The target is a glutaredoxin domain-containing protein from Caudoviricetes.

Target sequence: MMYIIYGKKDCAACDQAQKLLERKGVMHNVLKLDEDYDMEHLMEVCETLECVPPRSFPFIVKAFGLPEGEGDYALTLASLQMELGK

Starting nanobody, numbered sequentially along the chain: QLQLQESGPGLVKPSETLSLTCTVSGGSIFDRYNIWGWIRQPPGKGLEWIGDIYYSGIARYNPSLENRVTISVDTSKNQFSLKLSSVTAADTAVYYCARFEVGSSDGLEPDVRGQGTLVTVSS

Predicted complex (target, then binder):
């Protein structure tokens, strides 16, 4: 299981999510828009997860490493904080 | 030019359901890069995000309201709607429907907003 942060350059909320995961010692990967992925890829992820596309960044996925992304779900910074504590 | 217009009763009794419809004109609600939402402003207070919906029918809600709120979309009528159940005086507010752009750097400001409709919860 790991968290995937879909973020962008100059994003304070993205930095907060990364620092939270680092403090909690949780396996994670940080991706940056137009460096590691594009909006088309993000839209495909949202379609696969059957979730509302994000209005703002970060967009976070909890990935369980199961075939075809079984059980994976999306999080915001706020819901990540609720799951892990600040 | 795309426009949003709220419609519905301006007066709702406590414990009943607040029901509003947003009619989209000058554009299509069937849009891959837009999200359709509801925000409100209680008297003397700031704006509060209620929830939003994608044209697919998948919705997302403010956790503080999620037990009482339902948002629906009807692409054939180019409309989306809000139902807020079990209302109290605290739900008195100006209600706005809005369009949000996917992945905007702010994400808090709609790129199109309706003019708003006052809904009063009173006996």

Every structure and binding effect here reflects a prediction model's judgment of the interface, and none was measured.

The first mutant made three swaps in the nanobody: I58V, F100Y and S104T. I58 lay against the target's E50 and C51, while F100 rested on the target's R55 and S104 hydrogen-bonded to it, backbone to backbone. Predicted affinity stayed about level. The similar replacements kept those contacts, and new ones, from V58 to the target's V52 and the binder's S105 to R55, brought no evident gain. The starting design remained the parent sequence.

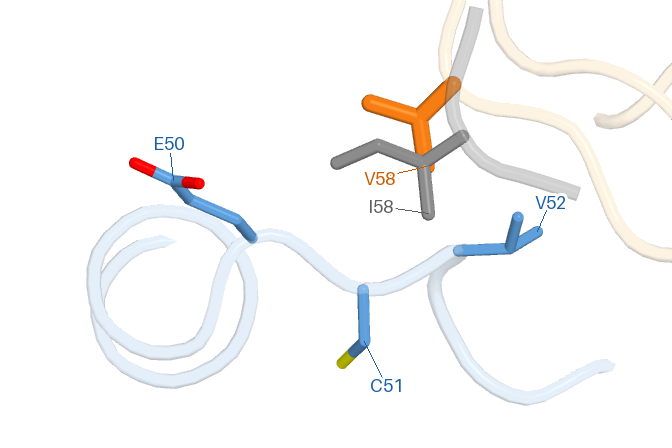
I58V beside target residues E50, C51 and V52, with the old side chain gray, the new one orange and the target blue. Each close-up shows one of several predicted models, with close polar atoms joined by dashes; the text counts only contacts that most of the models share.

Next came I58L, at the same contact with the target's E50 and C51, and G107F, at a CDR3 glycine that grazed the target's R55 and S56. Computed binding went down, and the pair was dropped. The complex could not be modelled reliably, leaving the cause unclear.

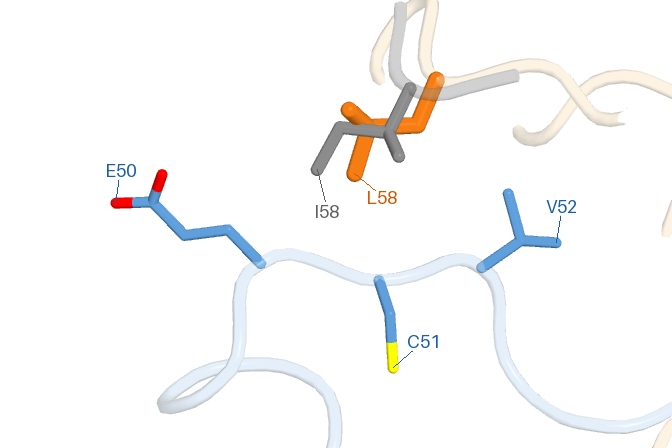
I58L with target residues E50, C51 and V52.

R60E reversed a charge in CDR2, where the arginine leaned on the target's V52 and sat close to its positively charged R55. This swap was predicted to improve binding. E60 still lay against V52 and added a hydrogen bond to its backbone, and removing the repulsion between two arginines probably helped. R60E entered the parent sequence.

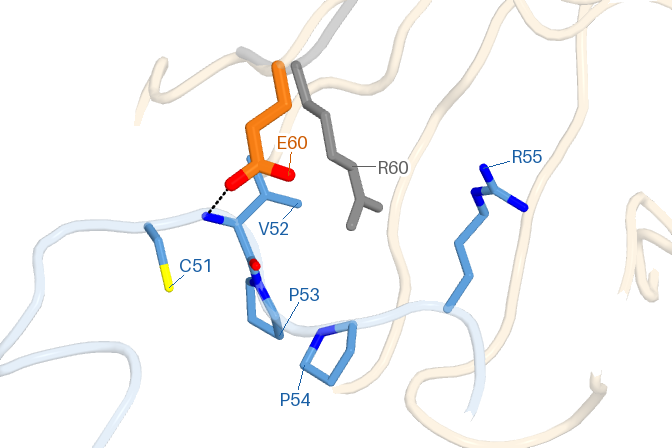
R60E alongside the target's C51 through R55.

Y33V, G103F and D106Q followed. Y33, in CDR1, hydrogen-bonded to the target's E40 and touched its M43. G103 paired with the backbone of target residues P54 and R55, and D106 brushed the target's S56. Predicted affinity fell steeply, so none was kept. No dependable pose emerged, though crowding by phenylalanine or loss of the tyrosine's contacts could have contributed.

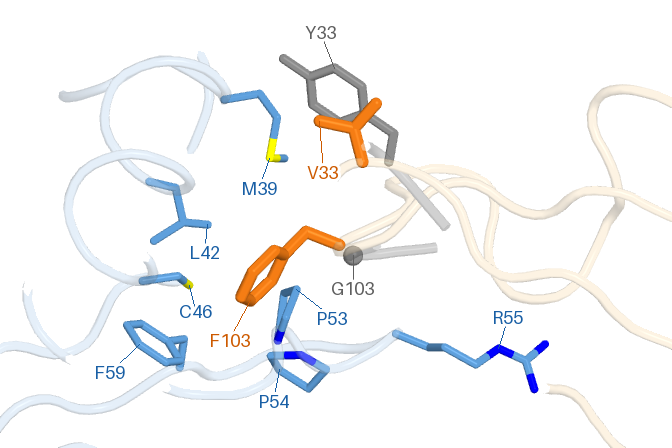
G103F and Y33V, with target residues including M39, L42, P54 and R55.

Another mutant combined G103V, at the glycine paired with the target's P54 and R55, with L108G, at a leucine that scarcely reached R55. Computed binding went up. V103 preserved the backbone hydrogen bonds and set its side chain against the target's M39, P54, S56 and F57. A compact, branched group plausibly suited this largely greasy patch, although neither swap was tried alone. Both joined the parent sequence.

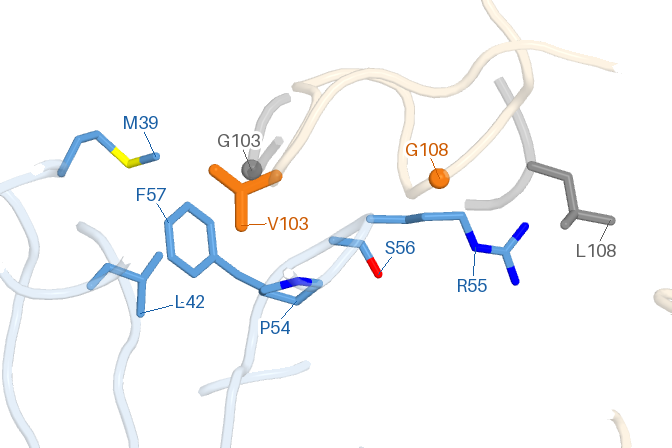
G103V and L108G, with target residues including M39, P54, S56 and F57.

D52K and E60W replaced two CDR2 acids. D52 formed a salt bridge with the target's R55, and E60 contacted the target's V52 and bonded to its backbone. The pair was predicted to weaken binding severely and was discarded. The binding geometry was uncertain, but lysine would presumably repel the arginine that aspartate had attracted.

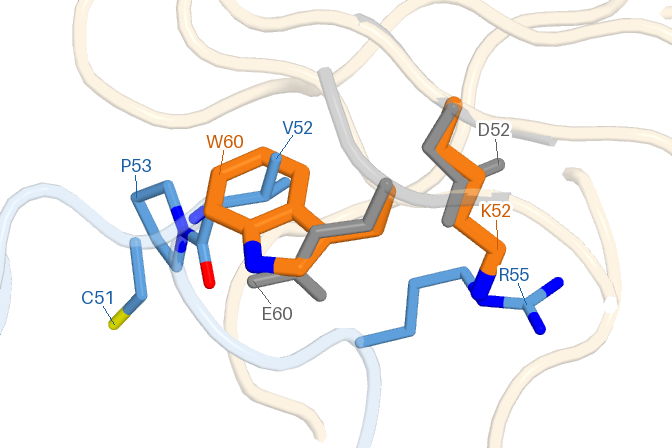
E60W and D52K overlaid on the parent's pose, near the target's V52, P53 and R55.

Y54M exchanged the CDR2 ring resting on the target's P53 for a flexible side chain. Predicted affinity fell, and tyrosine stayed. M54 reached the target's V52 and P53, but the binder's I35 lost its contacts with the target's P53 and R55. Aromatic rings often sit well against proline, and this one may also have steadied its neighbours.

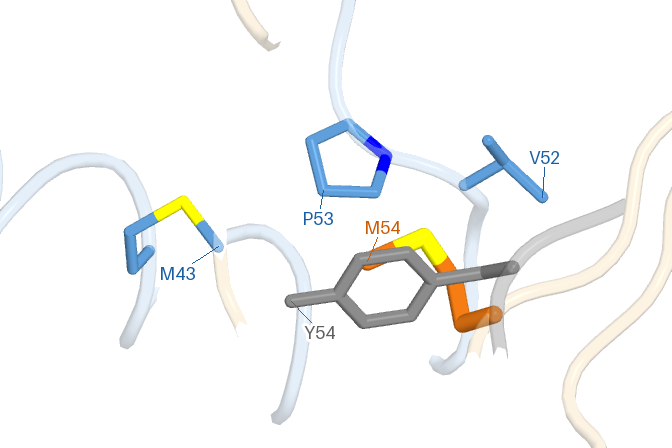
Y54M with target residues M43, V52 and P53.

Y54W, V102D and G107A were tried together. Y54 and V102 both touched the target's P53, and G107 skimmed its S56. Computed binding dropped sharply, leaving the parent sequence unchanged. W54 spread onto the target's C46 and E47, while D102 met the target's M39 and M43, probably a costly setting for a charge. The binder's R32 also lost its salt bridge to the target's E40.

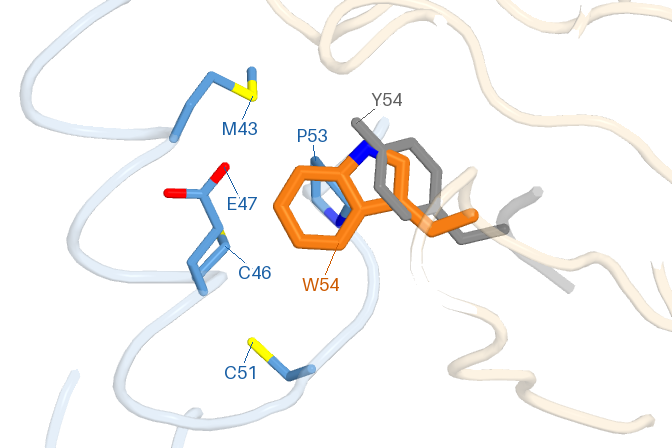
Y54W among target residues including C46, E47 and P53.

F100Y then appeared alone, adding a hydroxyl to the ring lying on the target's R55. Predicted binding was essentially unchanged, and the swap was not adopted. Tyrosine made the same contact, suggesting that either ring could serve.

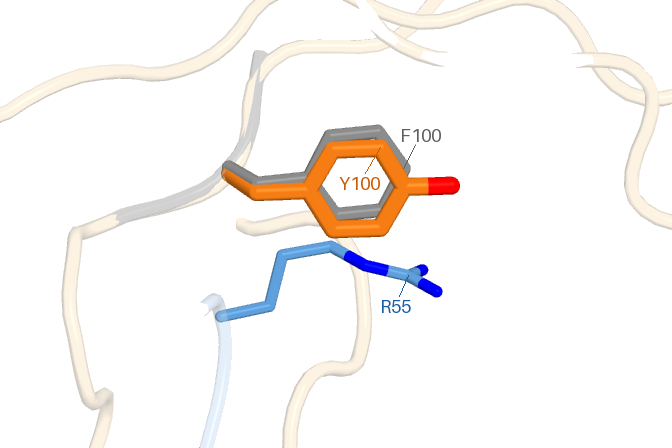
F100Y beside the target's R55.

I35L reshaped a CDR1 side chain nestled against the target's V52, P53 and R55. It was predicted to impair binding and was set aside. Leucine lost touch with P53, and the binder's E60 traded its hydrogen bond to V52 for a salt bridge with R55. Isoleucine, which branches nearer the backbone, apparently fitted this target loop better.

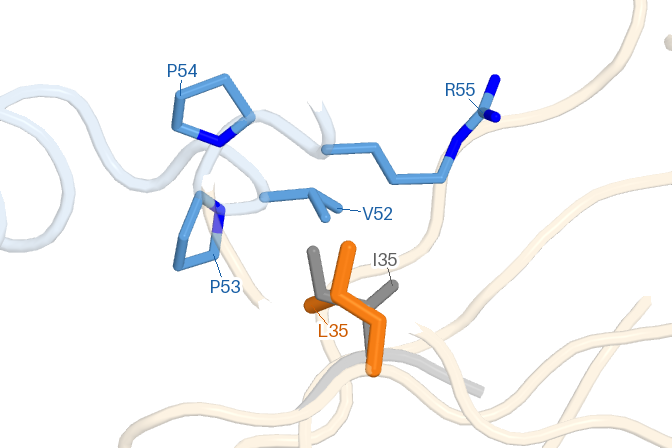
I35L with the target's V52 through R55.

The next mutant carried A59T, F100Y and S104G. A59 only grazed the target's V52, while F100 lay on the target's R55 and S104 bonded to that arginine's backbone. Predicted affinity rose, and all three passed into the parent sequence. Their own contacts were unchanged, but elsewhere the binder's D106 gained a salt bridge to the target's K8, and its I58 and V102 reached the target's V52 and M43, respectively. Glycine may have let CDR3 settle differently, though no single swap could be credited.

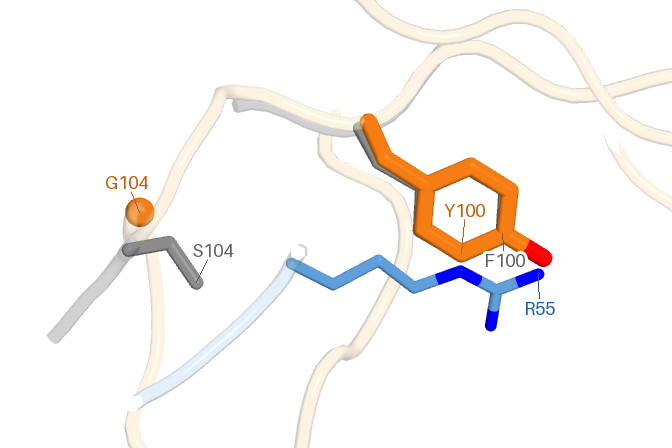
F100Y and S104G around the target's R55.

R32Y, T59D and E101D spanned all three binding loops. R32 formed salt bridges with the target's E40 and E47 and lay on its M43. T59 had only glancing contact with the target's V52, as did E101 with the target's P54 and R55. Computed binding plunged, and the mutant was dropped. Without a trustworthy structure, the lost salt bridges were a plausible but unconfirmed cause.

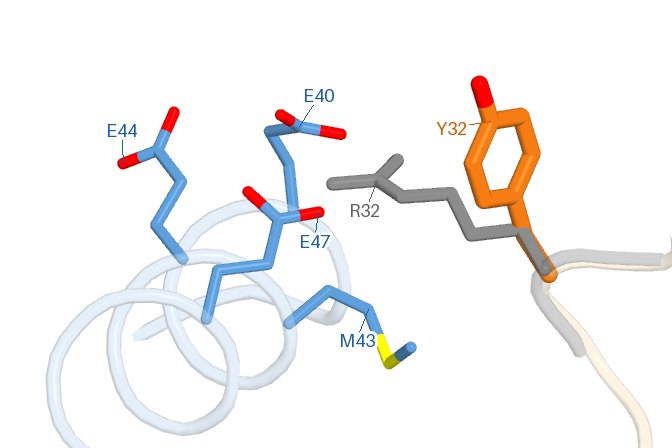
R32Y overlaid on the parent's pose, with target residues E40, M43, E44 and E47.

I35W, Y54V and Y100Q altered three residues around one target loop: I35 touched its V52, P53 and R55, Y54 its P53, and Y100 its R55. The set was predicted to impair binding greatly and was not kept. The nanobody's placement was uncertain, but enlarging one side chain while removing two rings may have spoiled the fit.

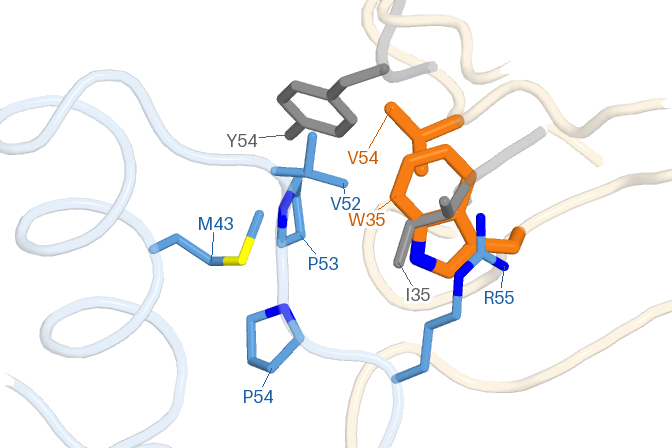
I35W and Y54V with the target's M43 and V52 through R55.

V102Y and V103N changed adjacent CDR3 valines. The first touched the target's M43 and P53, and the second its M39, P54, S56 and F57. Predicted affinity fell a long way, so both valines stayed. No reliable complex was found; this mostly nonpolar surface perhaps tolerated neither the bulk nor the polarity, though either alone might have been responsible.

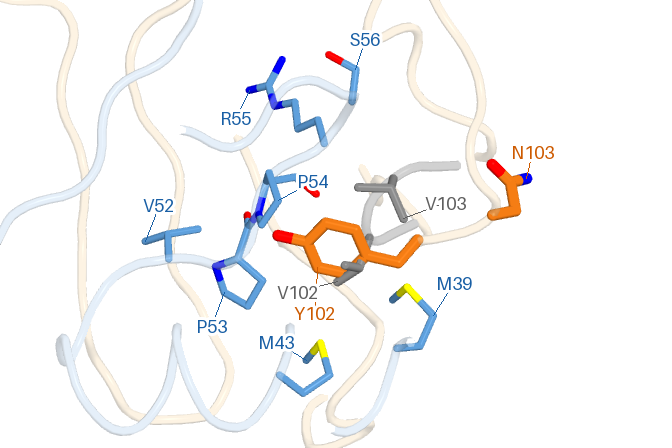
V102Y and V103N overlaid on the parent's pose, near the target's M39, M43, P53 and P54.

R32K, Y54R and E60D came next. R32 bridged the target's E40 and E47, Y54 covered its P53, and E60 leaned on its V52. Computed binding went far down, and the parent sequence stood. Contacts could not be assigned with confidence, but R54 would have replaced a ring with a positive charge near a target loop that already carried one.

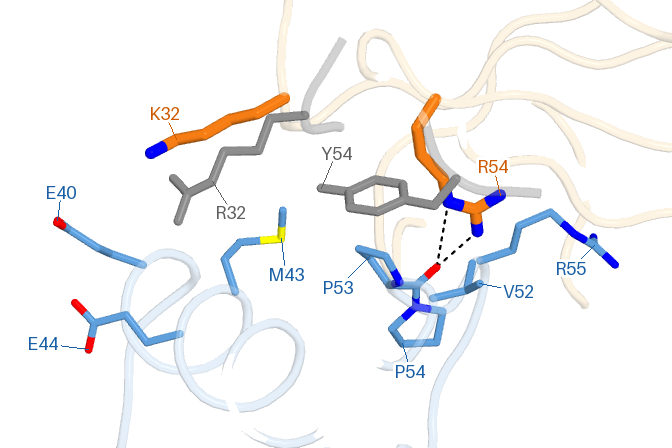
R32K and Y54R, with target residues including E40, M43, P53 and R55.

I35W returned, now with E101Q. I35 sat against the target's V52, P53 and R55, whereas E101 hardly met its P54 and R55. This combination was predicted to weaken binding markedly and was discarded. W35 hydrogen-bonded to the P53 backbone, and Q101 made no lasting contact. The binder's I58 came away from the target's E50 and C51, and its V102 from the target's M43, suggesting that the large ring displaced other parts of the interface.

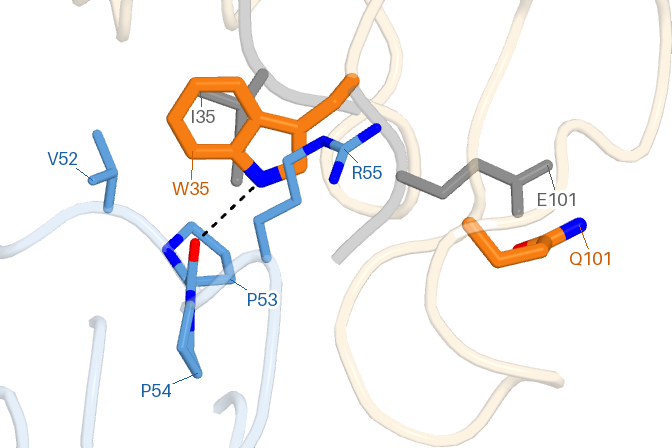
I35W and E101Q beside the target's V52 through R55.

R32K was then paired with D52I. Both original residues made salt bridges, R32 to the target's E40 and E47 and D52 to its R55. The fall in predicted affinity was large, and neither swap was retained. The model gave no convincing arrangement, but isoleucine could not have supplied aspartate's charge, and lysine may not have spanned both glutamates.

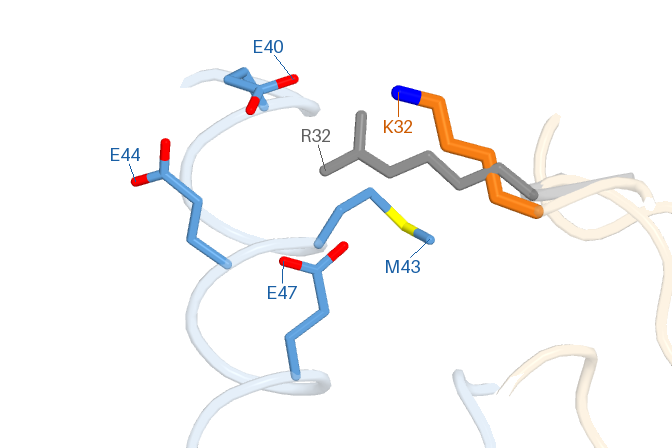
R32K overlaid on the parent's pose, with target residues E40, M43, E44 and E47.

Y54N and V103A shrank the ring on the target's P53 and the valine against its M39, P54, S56 and F57. Computed binding declined, so the parent sequence was kept. N54 only just reached P53, and A103 held the backbone hydrogen bonds but packed against F57 alone. Less buried nonpolar surface was the likely cost.

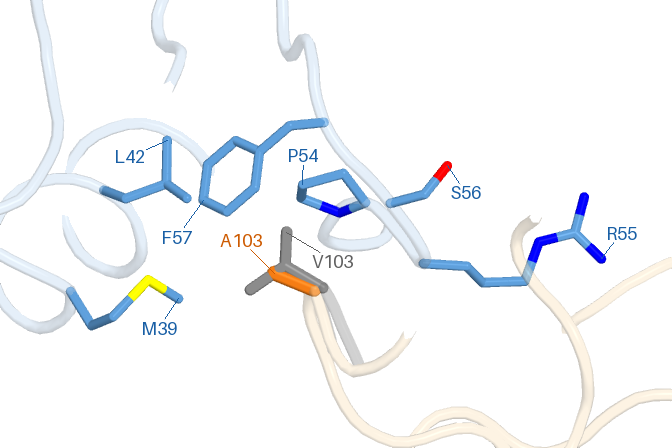
V103A among target residues including M39, P54, S56 and F57.

Another mutant combined I58V, E101P and D106S. I58 touched the target's E50, C51 and V52, E101 grazed its P54 and R55, and D106 formed the salt bridge to its K8. Predicted affinity barely moved, and the swaps were not carried forward. V58 and P101 matched the old contacts, while S106 gave up the salt bridge, which was therefore probably dispensable.

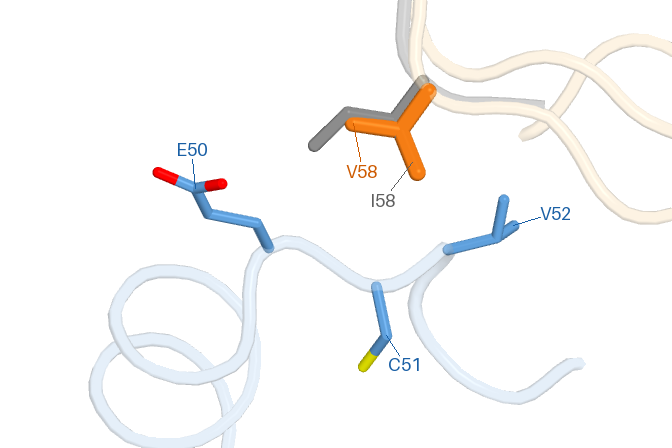
I58V next to target residues E50, C51 and V52.

The best design overall carried A59T, R60E, F100Y, G103V, S104G and L108G. Its interface was modelled with confidence, and it was predicted to bind far better than the starting nanobody.

Final sequence: QLQLQESGPGLVKPSETLSLTCTVSGGSIFDRYNIWGWIRQPPGKGLEWIGDIYYSGITEYNPSLENRVTISVDTSKNQFSLKLSSVTAADTAVYYCARYEVVGSDGGEPDVRGQGTLVTVSS

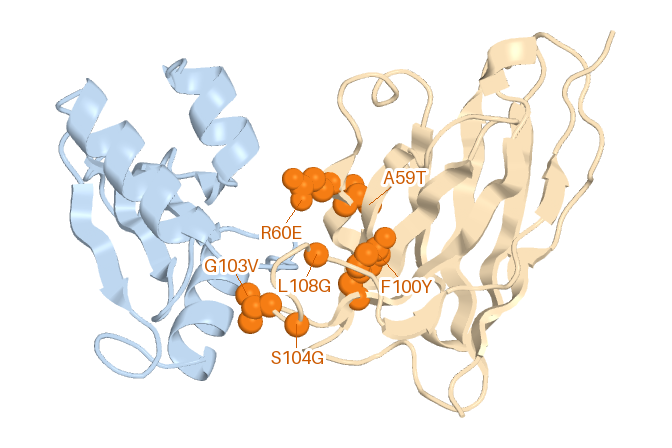
The final complex, with the target pale blue, the binder pale orange and side chains that differ from the start as orange spheres.

The predictions favor a binder that surrounds the target's loop from E50 to F57. Around the target's R55, that means aspartate at binder position 52, phenylalanine or tyrosine at 100, backbone hydrogen bonds from 103 and 104, and glutamate in place of arginine at 60. The target's P53 is best served, among the residues tried, by isoleucine at 35 and tyrosine at 54. Compact valines at 102 and 103 cover the nonpolar surface extending to the target's M39 and M43, and either isoleucine or valine appears to suit 58. Arginine at 32 pairs with E40 and E47 on the target's helix, although it was only ever replaced alongside other swaps.

The same predictions argue against positive charge near the target's R55, bulky rings at binder positions 35, 102 and 103, and polar replacements for the two CDR3 valines, with much of that evidence coming from combined swaps. They also suggest that a new contact is worth little if it unsettles the close fit around the target's loop.